# Nanobody against a Paenibacillus DUF4325 domain protein: design rounds

The target is a DUF4325 domain-containing protein from Paenibacillus; the sequence used may be a single domain of it. The binder is a nanobody, a single-domain antibody fragment. Residues are numbered sequentially along each chain as shown, not by an antibody numbering scheme.

Target sequence: MVMIKVIDHVNQCYSNSDGDVIRVLIAEYLGKGQKVSVSFDKIDSVSTSFVNSAFIDLLEVYTFDMIRQLLGFTDSSKSINDLIKKRFSFEVNERNTLLNV

Starting nanobody sequence: QVQLQESGGGLVQAGGSLTLSCAVSGLISSIDAVGWFRQAPGKEREFVAAIRWSDGSTYYTDSVKGRFTISRDNAKNTVFLQMNSLKPEDTAVYYCAAEELFLGPHTPSPNFWDYWGQGTQVTVSS

Backbone model:
Amino acid sequence: MVMIKVIDHVNQCYSNSDGDVIRVLIAEYLGKGQKVSVSFDKIDSVSTSFVNSAFIDLLEVYTFDMIRQLLGFTDSSKSINDLIKKRFSFEVNERNTLLNV
Amino acid sequence: QVQLQESGGGLVQAGGSLTLSCAVSGLISSIDAVGWFRQAPGKEREFVAAIRWSDGSTYYTDSVKGRFTISRDNAKNTVFLQMNSLKPEDTAVYYCAAEELFLGPHTPSPNFWDYWGQGTQVTVSS
């Protein structure tokens, strides 16, 4: 399993541009069917914009089932975990609702 | 509101087997996965296994693959953890947990799980 340390690739976790850097790295491995872990070691907080562009935008290309099979999160604070979970939960439910209507 | 109640813990010899049960009640339609975590003395709570409610897909941490099997009985809303070839390092309090959106086996933090049981002790003697 490959590890991407967020601190190694971005200075801050605030903008969509910050998240895009991480998403491109993740997509390289997901596109090959390879497992990847994102480490938040030494990262105290992230913005909603970062989470959206880094992780949620993966849903534009990959199913949530594929994402959860290949992508993991480590070394993250509870606040980061809560934000990631809330953003995925909202987007996955929203997409399921649109598909089922 | 989802409630979880573990049972089946106990003392077993190394190489032995034990089956844990988790009775799931309440708003069951809201859950995506049920799983097991364990906590050995002085250690962090760690992921063991999970089963997705909708399709029965199963997930295991590497240290229990081939020895543990998670399953469910939909008629009784009960999840089982069959533990075979038990080792002393499997000694822990085992917790049943439920998750409204399962983020996969590679996100091991218990902070992602919504509902928890009270735990059942498993002790494996040498």

Every structure here is computed, and so is every verdict on binding: they reflect how good the interface is predicted to look, and no experiment stands behind them.

The starting design reaches the target mostly through its third loop, CDR3. The site combines greasy residues (Phe64, Leu70, Phe73, Phe88) with positively charged ones (Lys35, Arg68, Lys85). Binder Leu101 and Leu103 lie against target Phe64 and Phe88, while binder Phe112 rests on target Asn81 and Lys85. Binder His106 sits over target Met1, Lys35 and Leu70, and its side chain hydrogen-bonds to the backbone of target Gln69. Among the charges, binder Glu99 and Asp114 form salt bridges with target Lys85, and Asp32 in CDR1 forms one with target Arg68. Binder Arg52 in CDR2 lies close to that same Arg68, like charge facing like.

Each round changes one or two residues of the best design so far, called the baseline.

Round 1. The substitutions are E99S + T107L, both in CDR3. According to the prediction, the E99S + T107L variant binds the target worse than the baseline, which stays as it was. In the baseline, binder Glu99 pairs with target Lys85, and the side chain of binder Thr107 hydrogen-bonds to the backbone of target Phe73. Serine has no charge to offer the lysine, and leucine cannot make a hydrogen bond with its side chain, which may explain the loss. The variant's placement on the target is too uncertain to read new contacts, and the two changes cannot be separated.

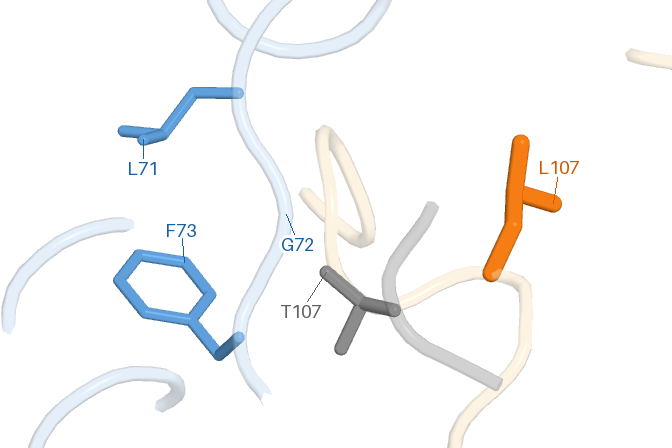
T107L, with the variant laid onto the earlier design's pose, near target Leu71, Gly72 and Phe73; the old side chain is gray, the new one orange and the target's residues blue. Throughout, dashed lines are the polar contacts of just the one model drawn; only those that persist from model to model count as bonds in the text.

Round 2. The substitutions are L101M + F102Y, neighbors in CDR3. Following L101M + F102Y, this binder is predicted to bind the target more tightly, and the pair joins the baseline. Binder Met101 keeps the contacts Leu101 had with target Phe64, Phe88 and Ser89, and adds target Val92. Binder residue 102 holds on to target Arg68 through its own backbone both before and after. The longer, flexible methionine probably helps by covering more of the greasy surface; what the tyrosine adds is not visible in the contacts.

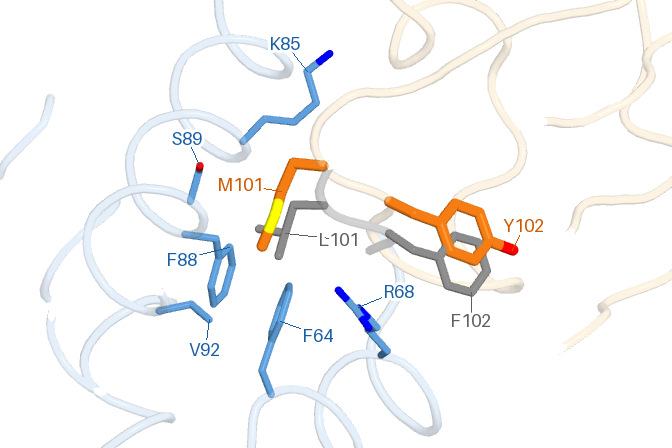
L101M and F102Y, with target Phe64, Arg68, Lys85, Phe88, Ser89 and Val92.

Round 3. The substitutions are G104E + F112S, again in CDR3. Here's my read on G104E + F112S: probably a loss in affinity, so the baseline is kept. Binder Phe112 covers target Phe73, Asn81 and Lys85, and its backbone hydrogen-bonds to Lys85. Serine is too small to replace that aromatic surface, a likely reason for the predicted loss. Binder Gly104 only grazes target Arg68, and whether glutamate would pair with it cannot be told, because the variant has no trustworthy placement.

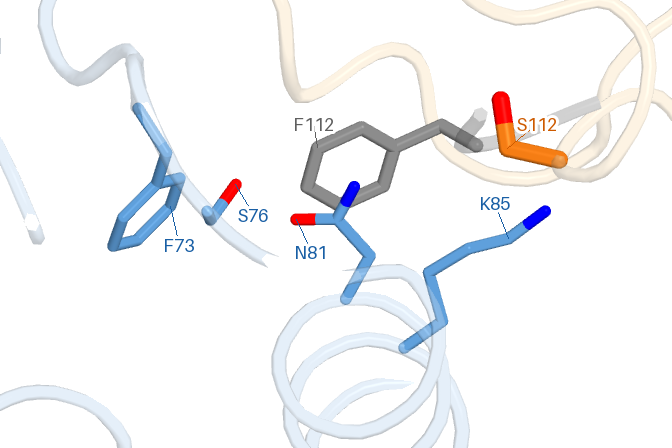
F112S, with target Phe73, Ser76, Asn81 and Lys85.

Round 4. The substitution is H106S, on its own. Put simply, H106S is predicted to make this binder stick to the target more tightly, and it is carried forward. Binder His106 lies over target Met1, Lys35 and Leu70; Ser106 gives up that contact but keeps the side-chain hydrogen bond to the backbone of target Gln69. Nearby, binder Met101 gains target Lys85 and loses Val92, while Leu103 loses Phe64. The contacts alone don't account for a gain, though a small polar side chain may simply fit this spot better.

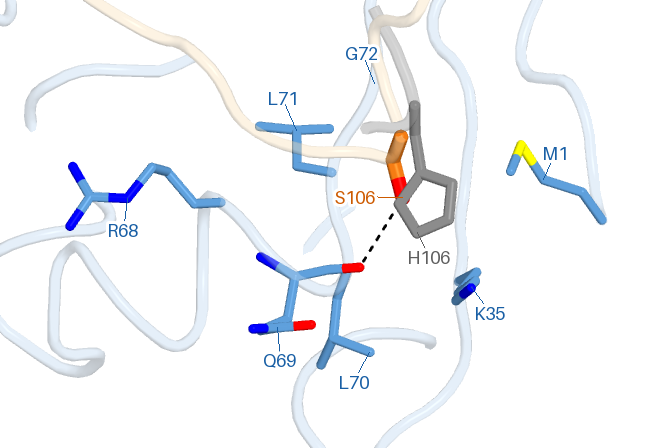
H106S, with target Met1, Lys35, Arg68, Gln69, Leu70, Leu71 and Gly72.

Round 5. The substitutions are Y102N + L103I. According to the prediction, the Y102N + L103I variant binds the target far worse than the baseline, which is unchanged. Binder Tyr102 sits at the edge of target Phe64 and Arg68, and binder Leu103 rests on target Phe73 and Lys85. Asparagine removes an aromatic ring, which may matter beside the arginine, whereas isoleucine is a subtler change of shape. The variant's pose is unreliable, so the damage cannot be assigned to either.

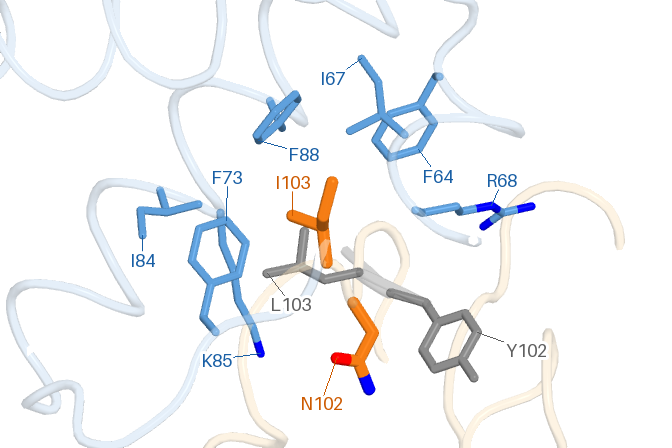
L103I and Y102N, with target Phe64, Ile67, Arg68, Phe73, Ile84, Lys85 and Phe88.

Round 6. The substitutions are R52Y in CDR2 and L103F in CDR3. Following R52Y + L103F, this binder is predicted to bind the target more tightly, and both changes enter the baseline. Binder Arg52 had faced target Arg68 with the same charge; Tyr52 still lies against that arginine and now hydrogen-bonds to it. Binder Phe103 reaches target Phe64, Arg68, Phe73 and Phe88, where leucine touched Phe73 and Lys85. Removing a repulsion and adding aromatic surface both plausibly help. The pose shifts too: binder Pro105 now meets target Met1 and Leu70, and Ser106 hydrogen-bonds to the backbone of target Phe73 instead of Gln69.

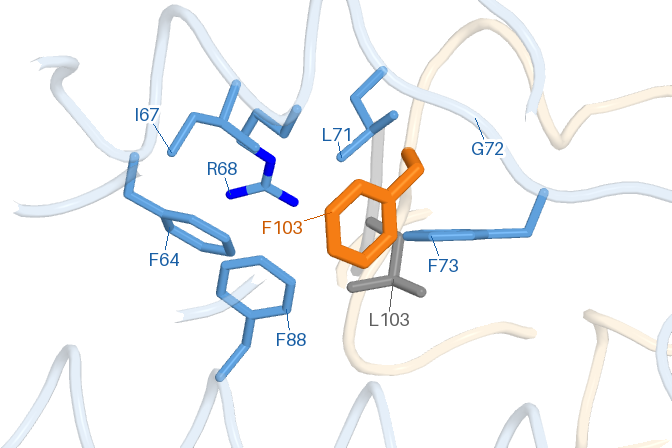
L103F, with target Phe64, Ile67, Arg68, Leu71, Gly72, Phe73 and Phe88.

Round 7. The substitutions are S106M + F112S. Here's my read on S106M + F112S: probably a large loss in affinity, and the baseline stands. Methionine cannot supply the side-chain hydrogen bond that binder Ser106 makes to the backbone of target Phe73. At 112, serine again strips away the aromatic ring that covers target Phe73, Asn81 and Lys85. Either loss could contribute, but with no dependable pose the two cannot be weighed.

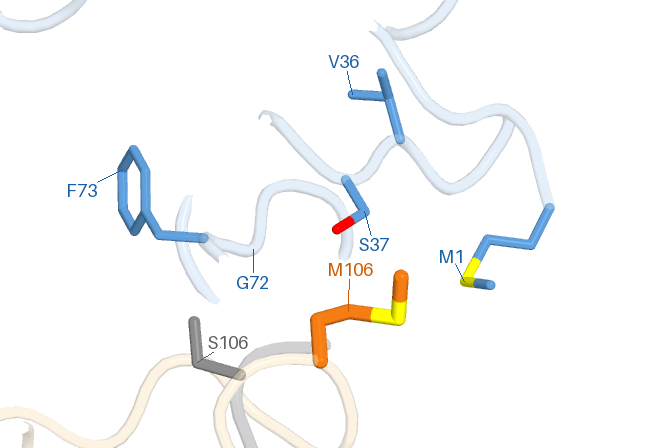
S106M, with target Met1, Val36, Ser37, Gly72 and Phe73.

Round 8. The substitutions are M101L + S106Y. Put simply, M101L + S106Y is predicted to make this binder stick to the target far less tightly, so neither is kept. Binder Leu101 touches the same target residues as Met101: Phe64, Lys85, Phe88 and Ser89. Binder Tyr106 gains contact with target Met1 and Lys35, including a hydrogen bond to the lysine, but Pro105 next door loses Met1, Leu70 and Leu71. The bulky tyrosine may be displacing the proline, though the pairing leaves some doubt.

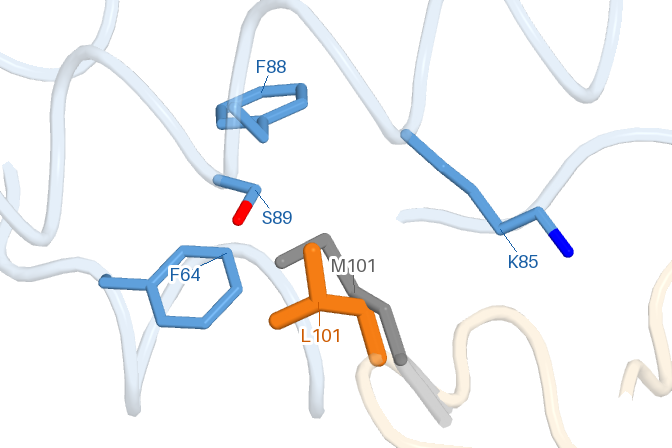
M101L, with target Phe64, Lys85, Phe88 and Ser89.

Round 9. The substitutions are F103I + S106Y. According to the prediction, the F103I + S106Y variant binds the target far worse than the baseline, which carries on unchanged. Binder Phe103 spans target Phe64, Arg68, Phe73 and Phe88. Isoleucine is smaller and has no ring, so it probably covers this patch less well. Tyrosine at 106 puts bulk where the small serine had bonded to the backbone of target Phe73. The computed placement is too doubtful to show which change matters more.

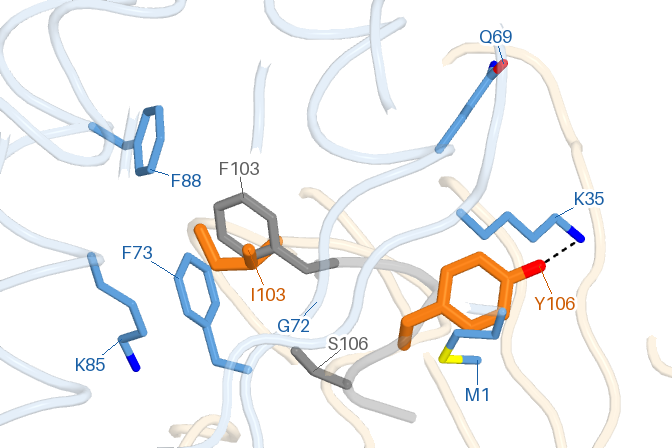
F103I and S106Y, with target Met1, Lys35, Gln69, Gly72, Phe73, Lys85 and Phe88.

Round 10. The substitutions are Y102H + S106G. Following Y102H + S106G, this binder is predicted to bind the target far less tightly, and the baseline is retained. Binder His102, like Tyr102, only skims target Arg68. Gly106 has no side chain, so the hydrogen bond to the backbone of target Phe73 is gone, a likely part of the loss. Binder Glu99 also lets go of target Lys85, while Pro105 picks up target Lys35.

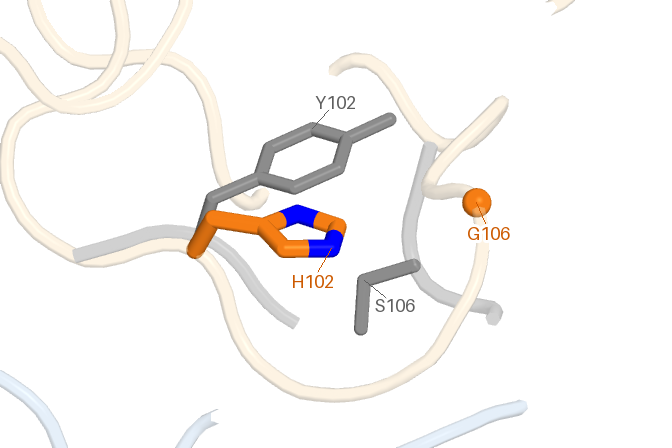
S106G and Y102H, with the old binder laid onto the new pose; no target residue is close enough to be drawn.

Round 11. The substitutions are Y52R + F103D. Here's my read on Y52R + F103D: probably a large loss in affinity, with no change to the baseline. Binder Arg52 finds no lasting contact, where Tyr52 had engaged target Arg68. Binder Asp103 touches only target Ser89, with a hydrogen bond, in place of Phe103's broad aromatic contact. A charged side chain is a poor match for the greasy patch, which may be why the binder settles in a different pose.

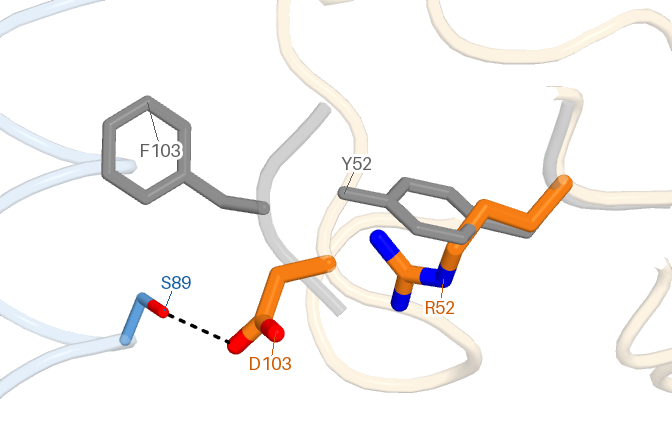
F103D and Y52R, with the old binder laid onto the new pose, and target Ser89.

Round 12. The substitutions are G104F + F112W. Put simply, G104F + F112W is predicted to make this binder stick to the target more tightly, and both are carried forward. Binder Phe104 adds contact with target Lys35 and Gln69 while its backbone keeps the hydrogen bond to the backbone of Arg68. Binder Trp112 retains Phe112's contacts and extends to target Ile84. Extra aromatic surface at both positions is the probable reason. It comes despite the loss of the salt bridge between binder Glu99 and target Lys85.

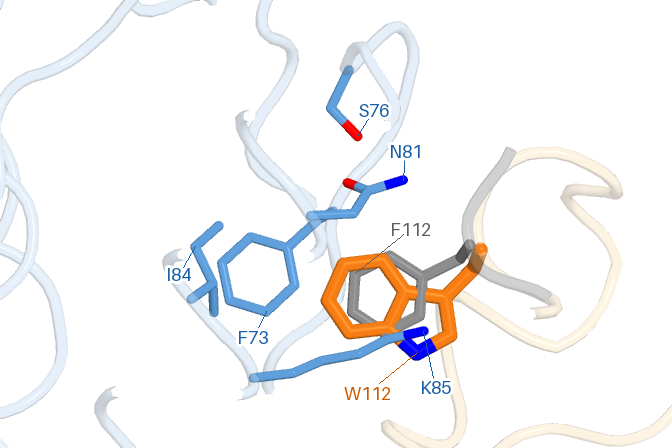
F112W, with target Phe73, Ser76, Asn81, Ile84 and Lys85.

Round 13. The substitutions are S106Y + D114N. According to the prediction, the S106Y + D114N variant binds the target worse than the baseline, so it is set aside. Binder Tyr106 lies on target Lys35 and Gln69 but loses serine's bond to the backbone of Phe73. Binder Asn114, now uncharged, trades the salt bridge with target Lys85 for a hydrogen bond to Lys78. The pose shifts, and binder Met101 leaves target Phe64 and Phe88. Losing the negative charge among lysines may hurt, but the tyrosine is an equally possible cause.

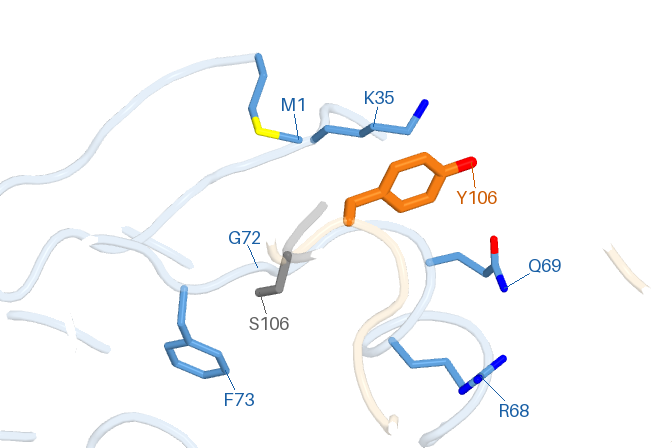
S106Y, with target Met1, Lys35, Arg68, Gln69, Gly72 and Phe73.

Round 14. The substitutions are F103L + S106Y. Following F103L + S106Y, this binder is predicted to bind the target far less tightly, and the baseline holds. Binder Leu103 keeps target Phe64 and gains Lys85, but loses the contacts Phe103 had with Leu71, Phe73 and Phe88. Binder Tyr106 reaches target Met1, Lys35 and Gln69. Glu99 regains its salt bridge with target Lys85, yet that does not rescue the prediction. The smaller side chain at 103 probably leaves greasy surface uncovered.

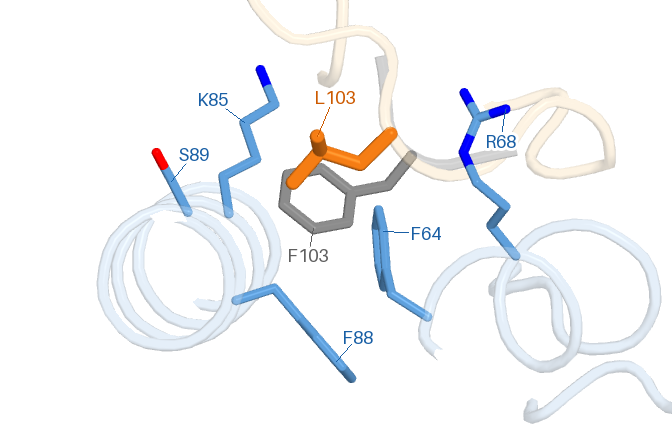
F103L, with the old binder laid onto the new pose, and target Phe64, Arg68, Lys85, Phe88 and Ser89.

Round 15. The substitutions are V34M in CDR1 and Y102W in CDR3. Here's my read on V34M + Y102W: probably a gain in affinity, and the pair becomes part of the baseline. Binder residue 34 has no lasting contact with the target before or after. Binder Trp102 lies against target Arg68 and Gln69, and its backbone hydrogen-bonds to Arg68; Tyr102 had touched Arg68 and hydrogen-bonded to Gln69. The larger aromatic surface beside the arginine is a plausible source of the gain, although an indirect effect of Met34 cannot be excluded.

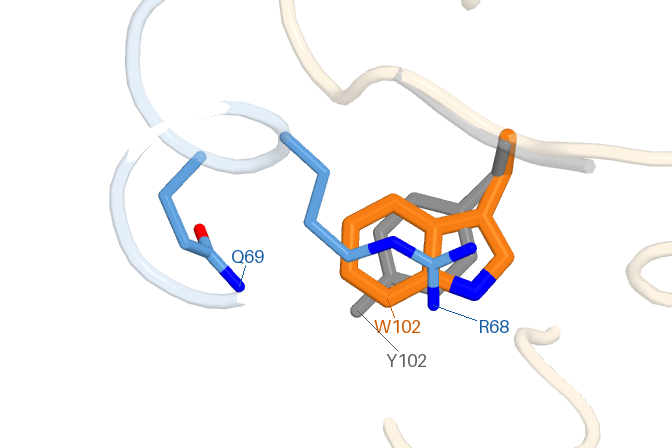
Y102W, with target Arg68 and Gln69.

Round 16. The substitutions are F103Y + P105D. Put simply, F103Y + P105D is predicted to make this binder stick to the target far less tightly, and the baseline remains. Binder Pro105 nestles among target Met1, Lys35, Gln69, Leu70, Leu71 and Gly72, a largely greasy setting that probably suits aspartate poorly. Tyrosine at 103 keeps the ring but adds a polar hydroxyl where Phe103 meets mostly greasy residues. With no reliable pose, the share of each is unknown.

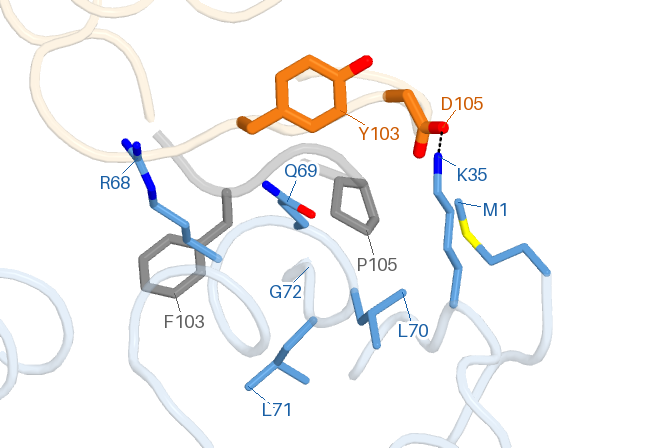
F103Y and P105D, with target Met1, Lys35, Arg68, Gln69, Leu70, Leu71 and Gly72.

Round 17. The substitutions are W102F + W112F. According to the prediction, the W102F + W112F variant binds the target far worse than the baseline, which is left alone. Binder Phe102 merely brushes target Arg68, losing tryptophan's contact with Gln69 and the backbone hydrogen bond. Binder Phe112 keeps most of its neighbors but no longer reaches target Ile84. Smaller rings covering less surface fit the result, even though binder Glu99 and Asp114 gain salt bridges with target Lys85 and Lys78.

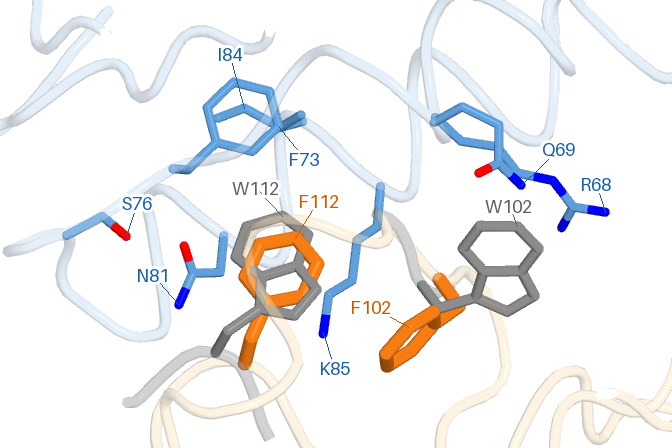
W112F and W102F, with target Arg68, Gln69, Phe73, Ser76, Asn81, Ile84 and Lys85.

Round 18. The substitutions are S106G + D114A. Following S106G + D114A, this binder is predicted to bind the target far less tightly, so the baseline is unchanged. Binder Gly106 loses the side-chain bond to the backbone of target Phe73, and Ala114 loses the salt bridge with target Lys85. Trp102 also comes away from target Arg68 and Gln69. The missing polar and charged groups probably matter, but their effects are merged here.

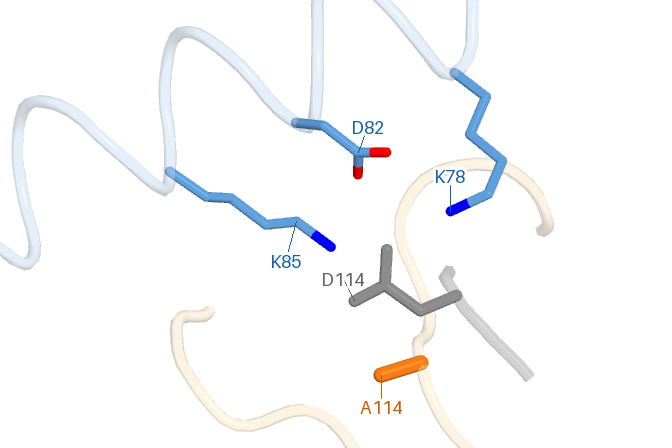
D114A, with target Lys78, Asp82 and Lys85.

Round 19. The substitution is D114W, alone. Here's my read on D114W: probably a large loss in affinity, and the baseline is not replaced. Binder Asp114 forms a salt bridge with target Lys85, despite sitting near the like-charged Asp82. Trp114 instead lies on target Lys78. Binder Glu99 takes up a salt bridge with Lys85, but Trp102 loses its backbone bond to Arg68 and Trp112 loses Ile84. Trading a negative charge for bulk probably disturbs this lysine-rich corner.

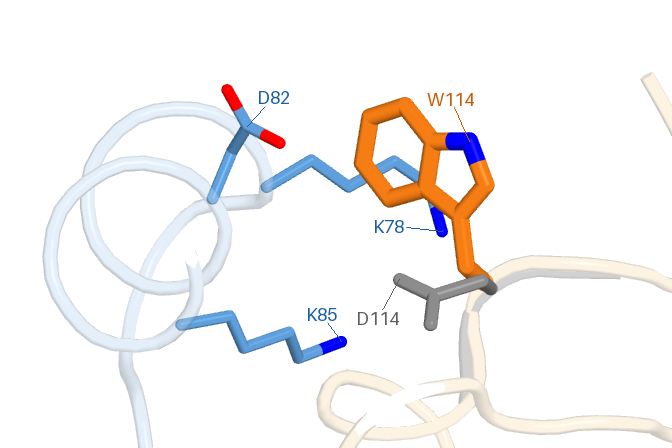
D114W, with target Lys78, Asp82 and Lys85.

The best design overall is the one reached in round 15. It is predicted to bind far better than the starting nanobody, with a confidently modelled interface. It carries V34M, R52Y, L101M, F102W, L103F, G104F, H106S and F112W.

Final nanobody sequence: QVQLQESGGGLVQAGGSLTLSCAVSGLISSIDAMGWFRQAPGKEREFVAAIYWSDGSTYYTDSVKGRFTISRDNAKNTVFLQMNSLKPEDTAVYYCAAEEMWFFPSTPSPNWWDYWGQGTQVTVSS

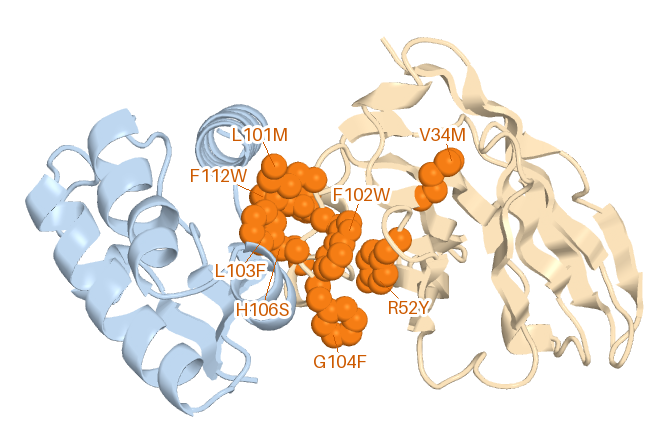
The whole final complex, target pale blue and binder pale orange, with the side chains that differ from the start shown as orange spheres.

What this target wants from a binder, as far as the predictions go, is a broad aromatic CDR3 with a few well-placed polar groups. Position 103 meets the greasy patch around target Phe64, Phe73 and Phe88. Phenylalanine is favored there; isoleucine, leucine, tyrosine and aspartate all appear in losing variants, though always with a second change. Positions 102 and 112 favor tryptophan, beside target Arg68 and Gln69 and over Phe73, Asn81, Ile84 and Lys85 respectively. Smaller or non-aromatic replacements at these two positions coincide with losses. Phenylalanine at 104 looks useful, and the proline at 105 seems worth keeping.

Position 106 favors serine: its gain over histidine is isolated, while methionine, tyrosine and glycine appear only in losing pairs. Position 114 favors aspartate near target Lys85; tryptophan fails there on its own, and asparagine and alanine fail in company. Methionine at 101 and tyrosine at 52 arrived in winning pairs, so their own shares are uncertain, and Tyr52 is not among the final design's main contacts.

The predictions advise against putting a charge into the greasy patch, bulk at 106, or a positive charge at 52 facing target Arg68. They also caution against chasing single contacts: the salt bridge between binder Glu99 and target Lys85 returns in several losing variants and is absent from the final design.